The target was a DUF1818 domain-containing protein from Synechococcus.

Target sequence: MNSTTSTLPPNCWPSPAPLQREGDGWRLAVDPAKPFVAMVGGENWACELRAAELQALCHGVTLLVRQHCAIAEQLMAEESITINHESRGLWIELSGTAASWSLRFLLEPEADRGCEGAWSAQASPRLAMALQQLDGSGTLQH

Starting nanobody, numbered sequentially along the chain: DVQLQASGGGSVQAGGSLRLSCVASQNLGEEWVFGWYRQVPGSQRERVALIGDSFTKLAGSVEGRFTISRDNAKNSIYLQMNNLKPEDSAVYYCRAMSGSSYWGQGTQVTVSS

The two are predicted to dock like this:
Amino acid sequence: MNSTTSTLPPNCWPSPAPLQREGDGWRLAVDPAKPFVAMVGGENWACELRAAELQALCHGVTLLVRQHCAIAEQLMAEESITINHESRGLWIELSGTAASWSLRFLLEPEADRGCEGAWSAQASPRLAMALQQLDGSGTLQH
Amino acid sequence: DVQLQASGGGSVQAGGSLRLSCVASQNLGEEWVFGWYRQVPGSQRERVALIGDSFTKLAGSVEGRFTISRDNAKNSIYLQMNNLKPEDSAVYYCRAMSGSSYWGQGTQVTVSS
């Protein structure tokens, strides 16, 4: 369901719907009507993100996964690589082998908050797929 | 689609330096990864260095001696090779990767004792 009512009166324009996705070791909830539009998490942690921070996470994760995919055939089976991306206070890292890699991020404090998170190698590809689907669906306003 | 032109090879004495350049035929976005590879006759191409938008990786055998850099304004990737050794002699190739992969023509590096 891609529509939801905001705290405002109904109108003739569709609103983005809240979305909730989860799998083993990862969680993602998005509600564009909230000031912290997203919650991302793992087994035992969660972090709220503003719209710009969620957009940065989606972009950076998608970028790192594409970069990793582009070089994966060049890695020996046991060879590990670490690649990263930073966009306005959000630092993201992909680390691992061609077949088994994990994601983590650090949101540096602006004025009053920061957070960090990491996903297991099992969860990371599925979390990345969910973020890519989120960006491709237009749920994120730009 | 993407064409790469490598240059800067040559002959140098051991301990010397060379700078290789690789120019892409068009601007390539942040998702692209570039690399330098080298090959001696009868061997597979060996990865020497990789560079992405925010990362670099060097092969252990050249760590501390080689530096890879990128100039997006000039569509160029560079390999600065210092303290060259005879075992660095090879044909060097640049490569651009995004899902597809494109190779430049080789440039010969010869390091004499």

All structures and binding changes described here were computed, not measured.

## Candidate 1: S54N and S98F

The first candidate combined S54N in CDR2 with S98F in CDR3, and its predicted binding was weaker than that of its parent, the starting nanobody. Both serines had only grazed the target, whereas N54 rested against target N84 and F98 against target R66. These added contacts did not explain the loss, and neither substitution was kept.

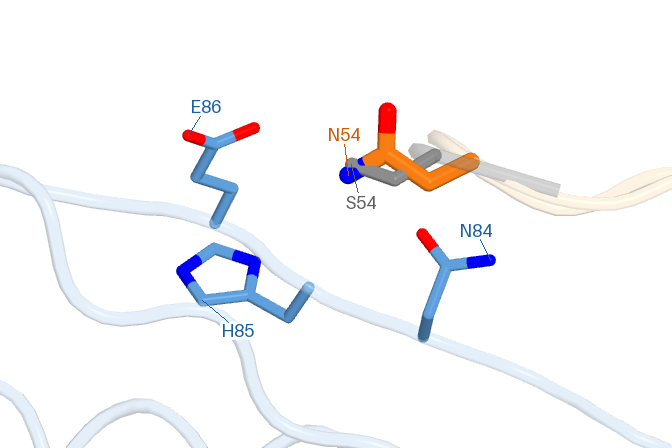
Binder S54N beside target N84, H85 and E86, with the old side chain gray, the new one orange and target residues blue. These views use one predicted model apiece and draw its polar contacts as dashes; a bond that most other predictions lack is treated as absent in the text.

## Candidate 2: M97L and S98G

Two CDR3 substitutions, M97L and S98G, were together predicted to be advantageous. L97 loosened methionine's contact with target I71, while position 98 still only brushed target A70. The gains appeared elsewhere: binder Y37 hydrogen-bonded to target Q74, binder F55 reached target I81, and binder K57 formed a salt bridge with target E79. A trimmer CDR3 may have let the rest of the surface settle closer. This became the parent.

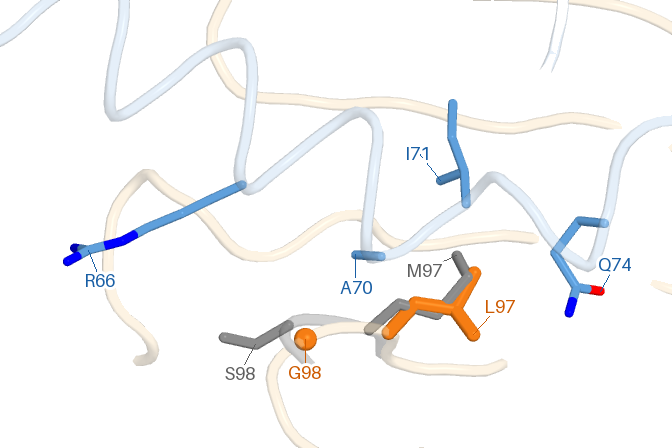
Binder M97L and S98G with target R66, A70, I71 and Q74.

## Candidate 3: E31D and K57R

With E31D in CDR1 and K57R in CDR2, predicted binding was weaker. Both preserved charge. D31 still lay against target R66, and R57 kept the salt bridge to target E79 and the hydrogen bond to the target's S80 backbone. Binder F55, however, traded target I81 for Q67, and losing that hydrophobic partner may have mattered. The parent stayed.

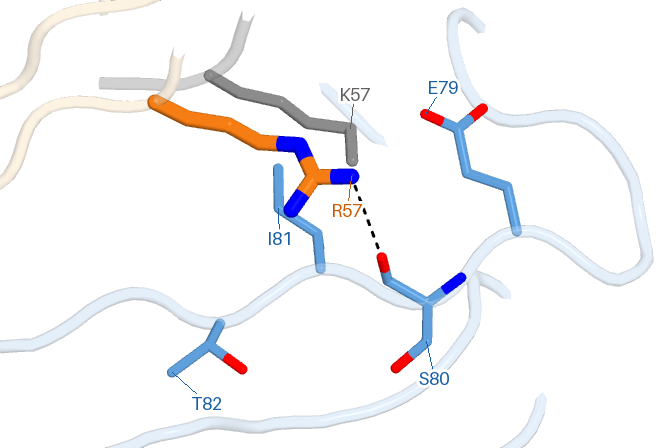
Binder K57R with target E79, S80, I81 and T82.

## Candidate 4: F55L and R95M

Pairing F55L in CDR2 with R95M in CDR3 was predicted to be damaging. The phenylalanine had spanned target I71, I81 and I83, but the smaller leucine missed I83. Methionine could not replace arginine's hydrogen bond to target Q74, and binder L50 slipped off target I71. Either substitution could have been responsible, and both were dropped.

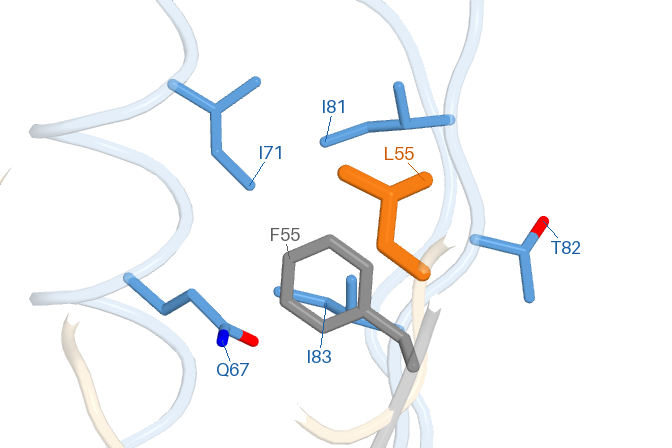
Binder F55L among target Q67, I71, I81 and I83.

## Candidate 5: E31Q and F55L

F55L returned alongside E31Q, and predicted binding was much weaker than the parent's. This time leucine held target I81 and I83 but missed I71, again suggesting that it was too small for the whole patch. The neutral Q31 only skimmed target R66, where glutamate had sat snugly. Binder V33 also lost target Q67, and binder L50 lost target I71.

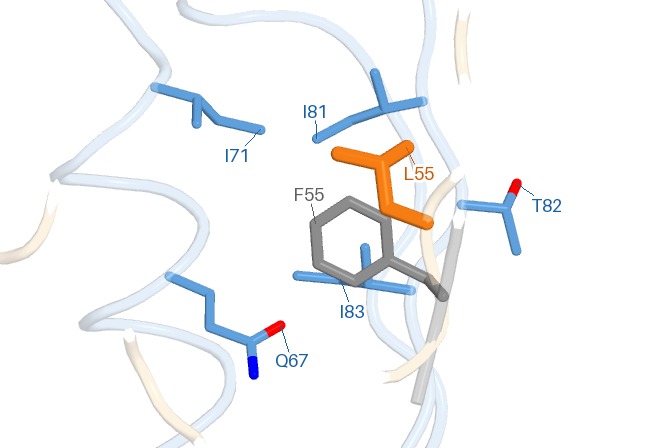
Binder F55L with target Q67, I71, I81, T82 and I83.

## Candidate 6: V33D and R95L

V33D in CDR1, together with R95L, was predicted to be severely damaging. Valine had nestled against target Q67 and I71. Aspartate kept only I71, placing a charge against a hydrophobic side chain, which was probably costly. L95 could not hydrogen-bond to target Q74, and the bond from binder E30 to target H59 also disappeared. The parent was unchanged.

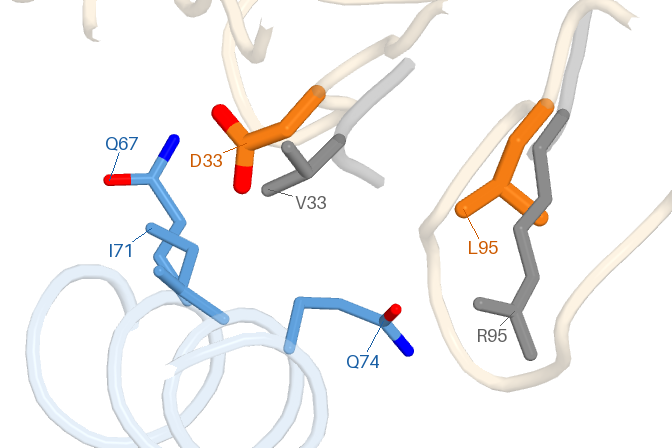
Binder V33D and R95L with target Q67, I71 and Q74.

## Candidate 7: K57L and G99A

Predicted binding was stronger with K57L in CDR2 and G99A in CDR3. Yet leucine gave up lysine's salt bridge to target E79 and hydrogen bond to target S80, and position 99 had no lasting contact before or after. Binder S54 did gain a hydrogen bond to the target's N84 backbone, but that bond had also appeared in candidates that fared worse, so the contacts left the gain largely unexplained. Both substitutions were carried forward.

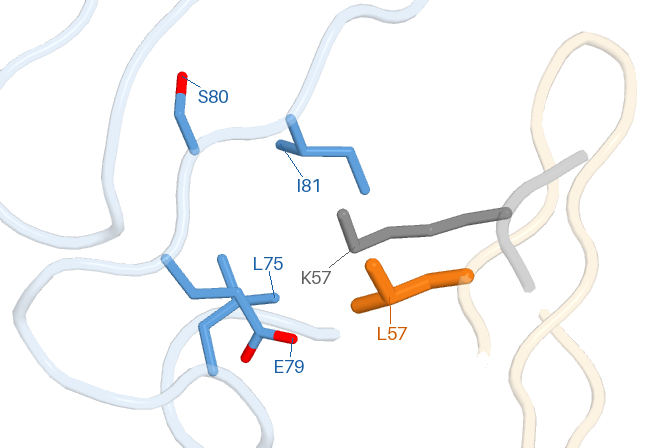
Binder K57L with target L75, E79, S80 and I81.

## Candidate 8: L57F and L97Q

On the new parent, L57F and L97Q made predicted binding far weaker. Both leucines had touched the target only lightly. F57 now leaned on target I81, while Q97 met target A70 and hydrogen-bonded to target E73. Binder S54 lost its close fit against target N84, but that hardly accounted for so large a drop. The pair was discarded.

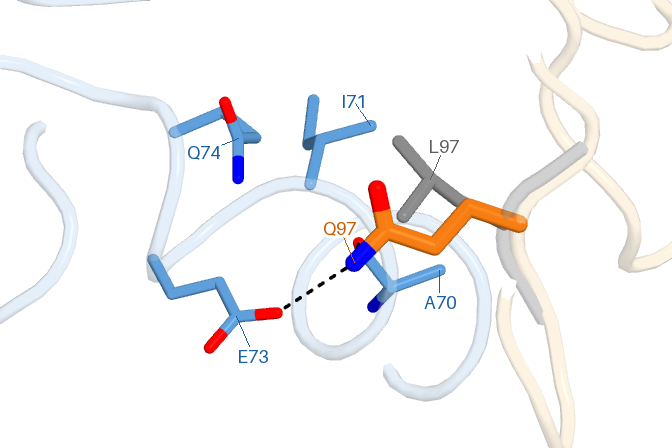
Binder L97Q with target A70, I71, E73 and Q74.

## Candidate 9: E30G and L57G

Two glycine substitutions, E30G in CDR1 and L57G in CDR2, were predicted to be highly damaging. In the parent, E30 had hydrogen-bonded to target H59, lain against target L63 and made a backbone hydrogen bond with target Q67. The candidate could not be placed reliably on the target, so its contacts were unknown. Losing the glutamate side chain and loosening the backbone were both plausible causes.

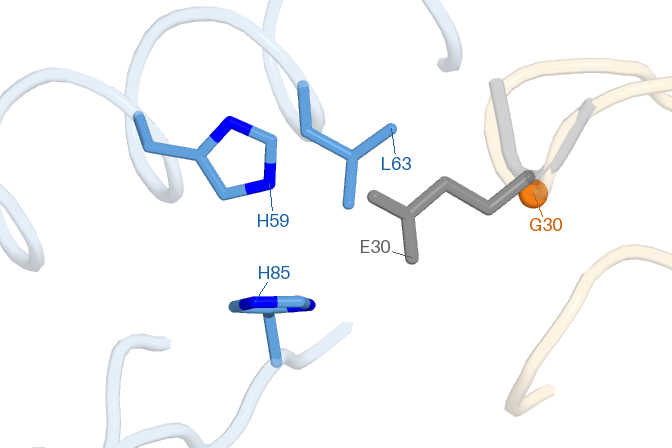
Binder E30G, with the candidate superimposed on the parent's pose, beside target H59, L63 and H85.

## Candidate 10: E31D and D53S

E31D came back with D53S in CDR2, a combination predicted to be advantageous. Binder E31 and D53 had made only glancing contacts in the parent. Now D31 fitted against target L63 and R66 and formed a salt bridge with the arginine, while S53 made backbone and side-chain hydrogen bonds with target Q67. D31 had formed no such bridge in candidate 3, so it may have needed the small, neutral serine at 53. This became the parent.

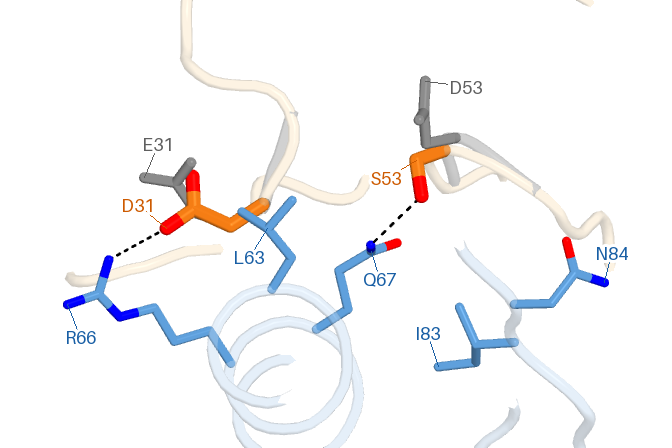
Binder E31D and D53S with target L63, R66, Q67, I83 and N84.

## Candidate 11: L57F and R95E

Predicted binding was much weaker after L57F and R95E. F57 found no stable partner, and E95 still hydrogen-bonded to target Q74. Farther away, binder D31 lost target L63 and its salt bridge to target R66, and binder S53 lost its backbone bond with target Q67. The charge reversal or the bulkier ring may have shifted the whole binder. Neither was kept.

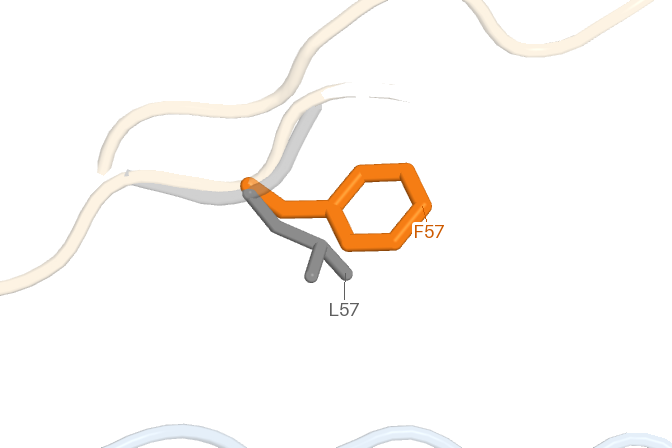
Binder L57F, with the parent superimposed on the candidate's pose and no target residue near enough to draw.

## Candidate 12: D31E and L57K

Restoring two starting residues through D31E and L57K was predicted to be damaging. Lysine recovered its contacts with target E79, S80 and I81, salt bridge included. The longer glutamate still touched target R66 but lost both that salt bridge and target L63. Apparently the links regained at 57 did not make up for what was given away, and the parent stayed.

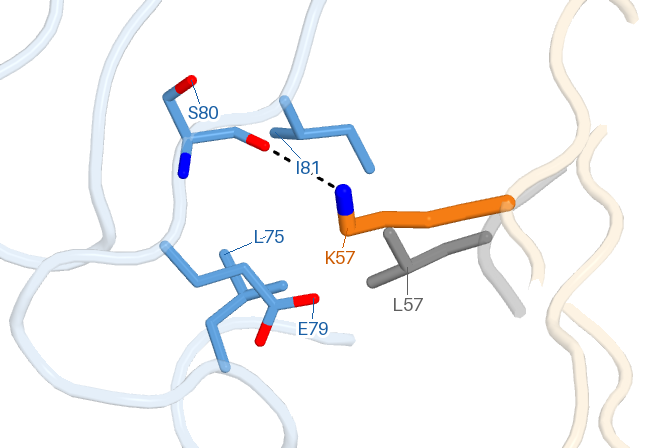
Binder L57K with target L75, E79, S80 and I81.

## Candidate 13: V33F and S54M

The larger side chains of V33F and S54M gave weaker predicted binding. F33 kept valine's partners and added target I83, while M54 stayed against target N84 without serine's hydrogen bond. Binder E30 and D31 both came away from target L63, and D31 no longer sat closely against target R66. The extra bulk may have displaced CDR1, and the pair was dropped.

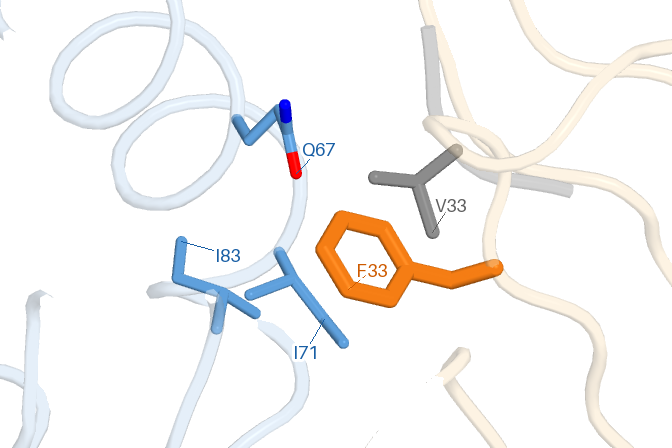
Binder V33F with target Q67, I71 and I83.

## Candidate 14: D31T and S54R

The combination of D31T and S54R was predicted to be very damaging. Threonine retained target L63 but, lacking a charge, lost the salt bridge to target R66. R54 touched target N84 without bonding to its backbone, and neighbouring binder S53 lost its hydrogen bonds with target Q67. This polar network seemed to depend on an acid at 31, a small residue at 54, or both.

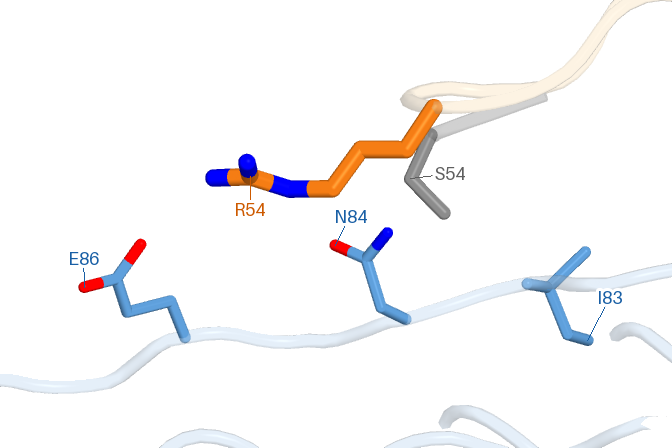
Binder S54R with target I83, N84 and E86.

## Candidate 15: S53D and F55V

S53D and F55V, both in CDR2, left predicted binding far weaker. Aspartate failed to keep serine's hydrogen bonds with target Q67. Valine reached only target I83, abandoning I71 and I81, and binder S54 eased away from target N84. Polar and hydrophobic losses probably both contributed, and neither substitution was kept.

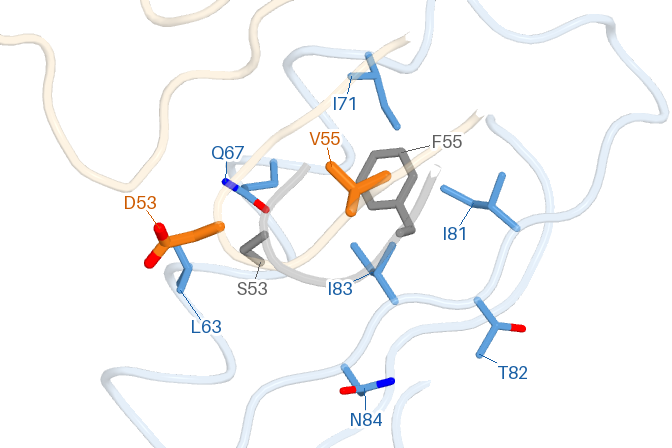
Binder F55V and S53D with target L63, Q67, I71, I81, I83 and N84.

## What the predictions favored

Candidate 10 was the best design overall, with predicted binding far stronger than the starting nanobody's and a confidently modelled interface. It carried E31D, D53S, K57L, M97L, S98G and G99A.

Final sequence: DVQLQASGGGSVQAGGSLRLSCVASQNLGEDWVFGWYRQVPGSQRERVALIGSSFTLLAGSVEGRFTISRDNAKNSIYLQMNNLKPEDSAVYYCRALGASSYWGQGTQVTVSS

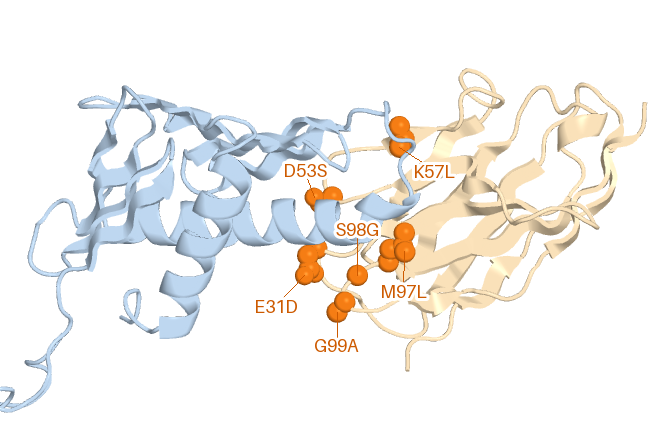
The whole final complex, with the target pale blue, the binder pale orange and side chains that differ from the start as orange spheres.

Because substitutions always came in pairs, preferences at single positions remained inferences. The predictions favored hydrophobic cover for target I71, I81 and I83, supplied by the binder's aromatic F55, compact V33 and L50. Around this patch they favored short polar side chains: aspartate at 31 for target R66, serine at 53 for target Q67, and serine at 54 for the target's N84 backbone. Binder E30 held target H59 and L63, binder Y37, R47 and R95 hydrogen-bonded to target Q74, and R47 also paired with target E79. Leucine was favored at binder positions 57 and 97 despite making little contact.

The binder changes to avoid, by these predictions, were shrinking F55, putting charge or bulk at 33, enlarging S54, removing the acid at 30 or 31, and replacing R95. Extra contacts alone were a poor guide, since several candidates gained them while their predicted binding weakened.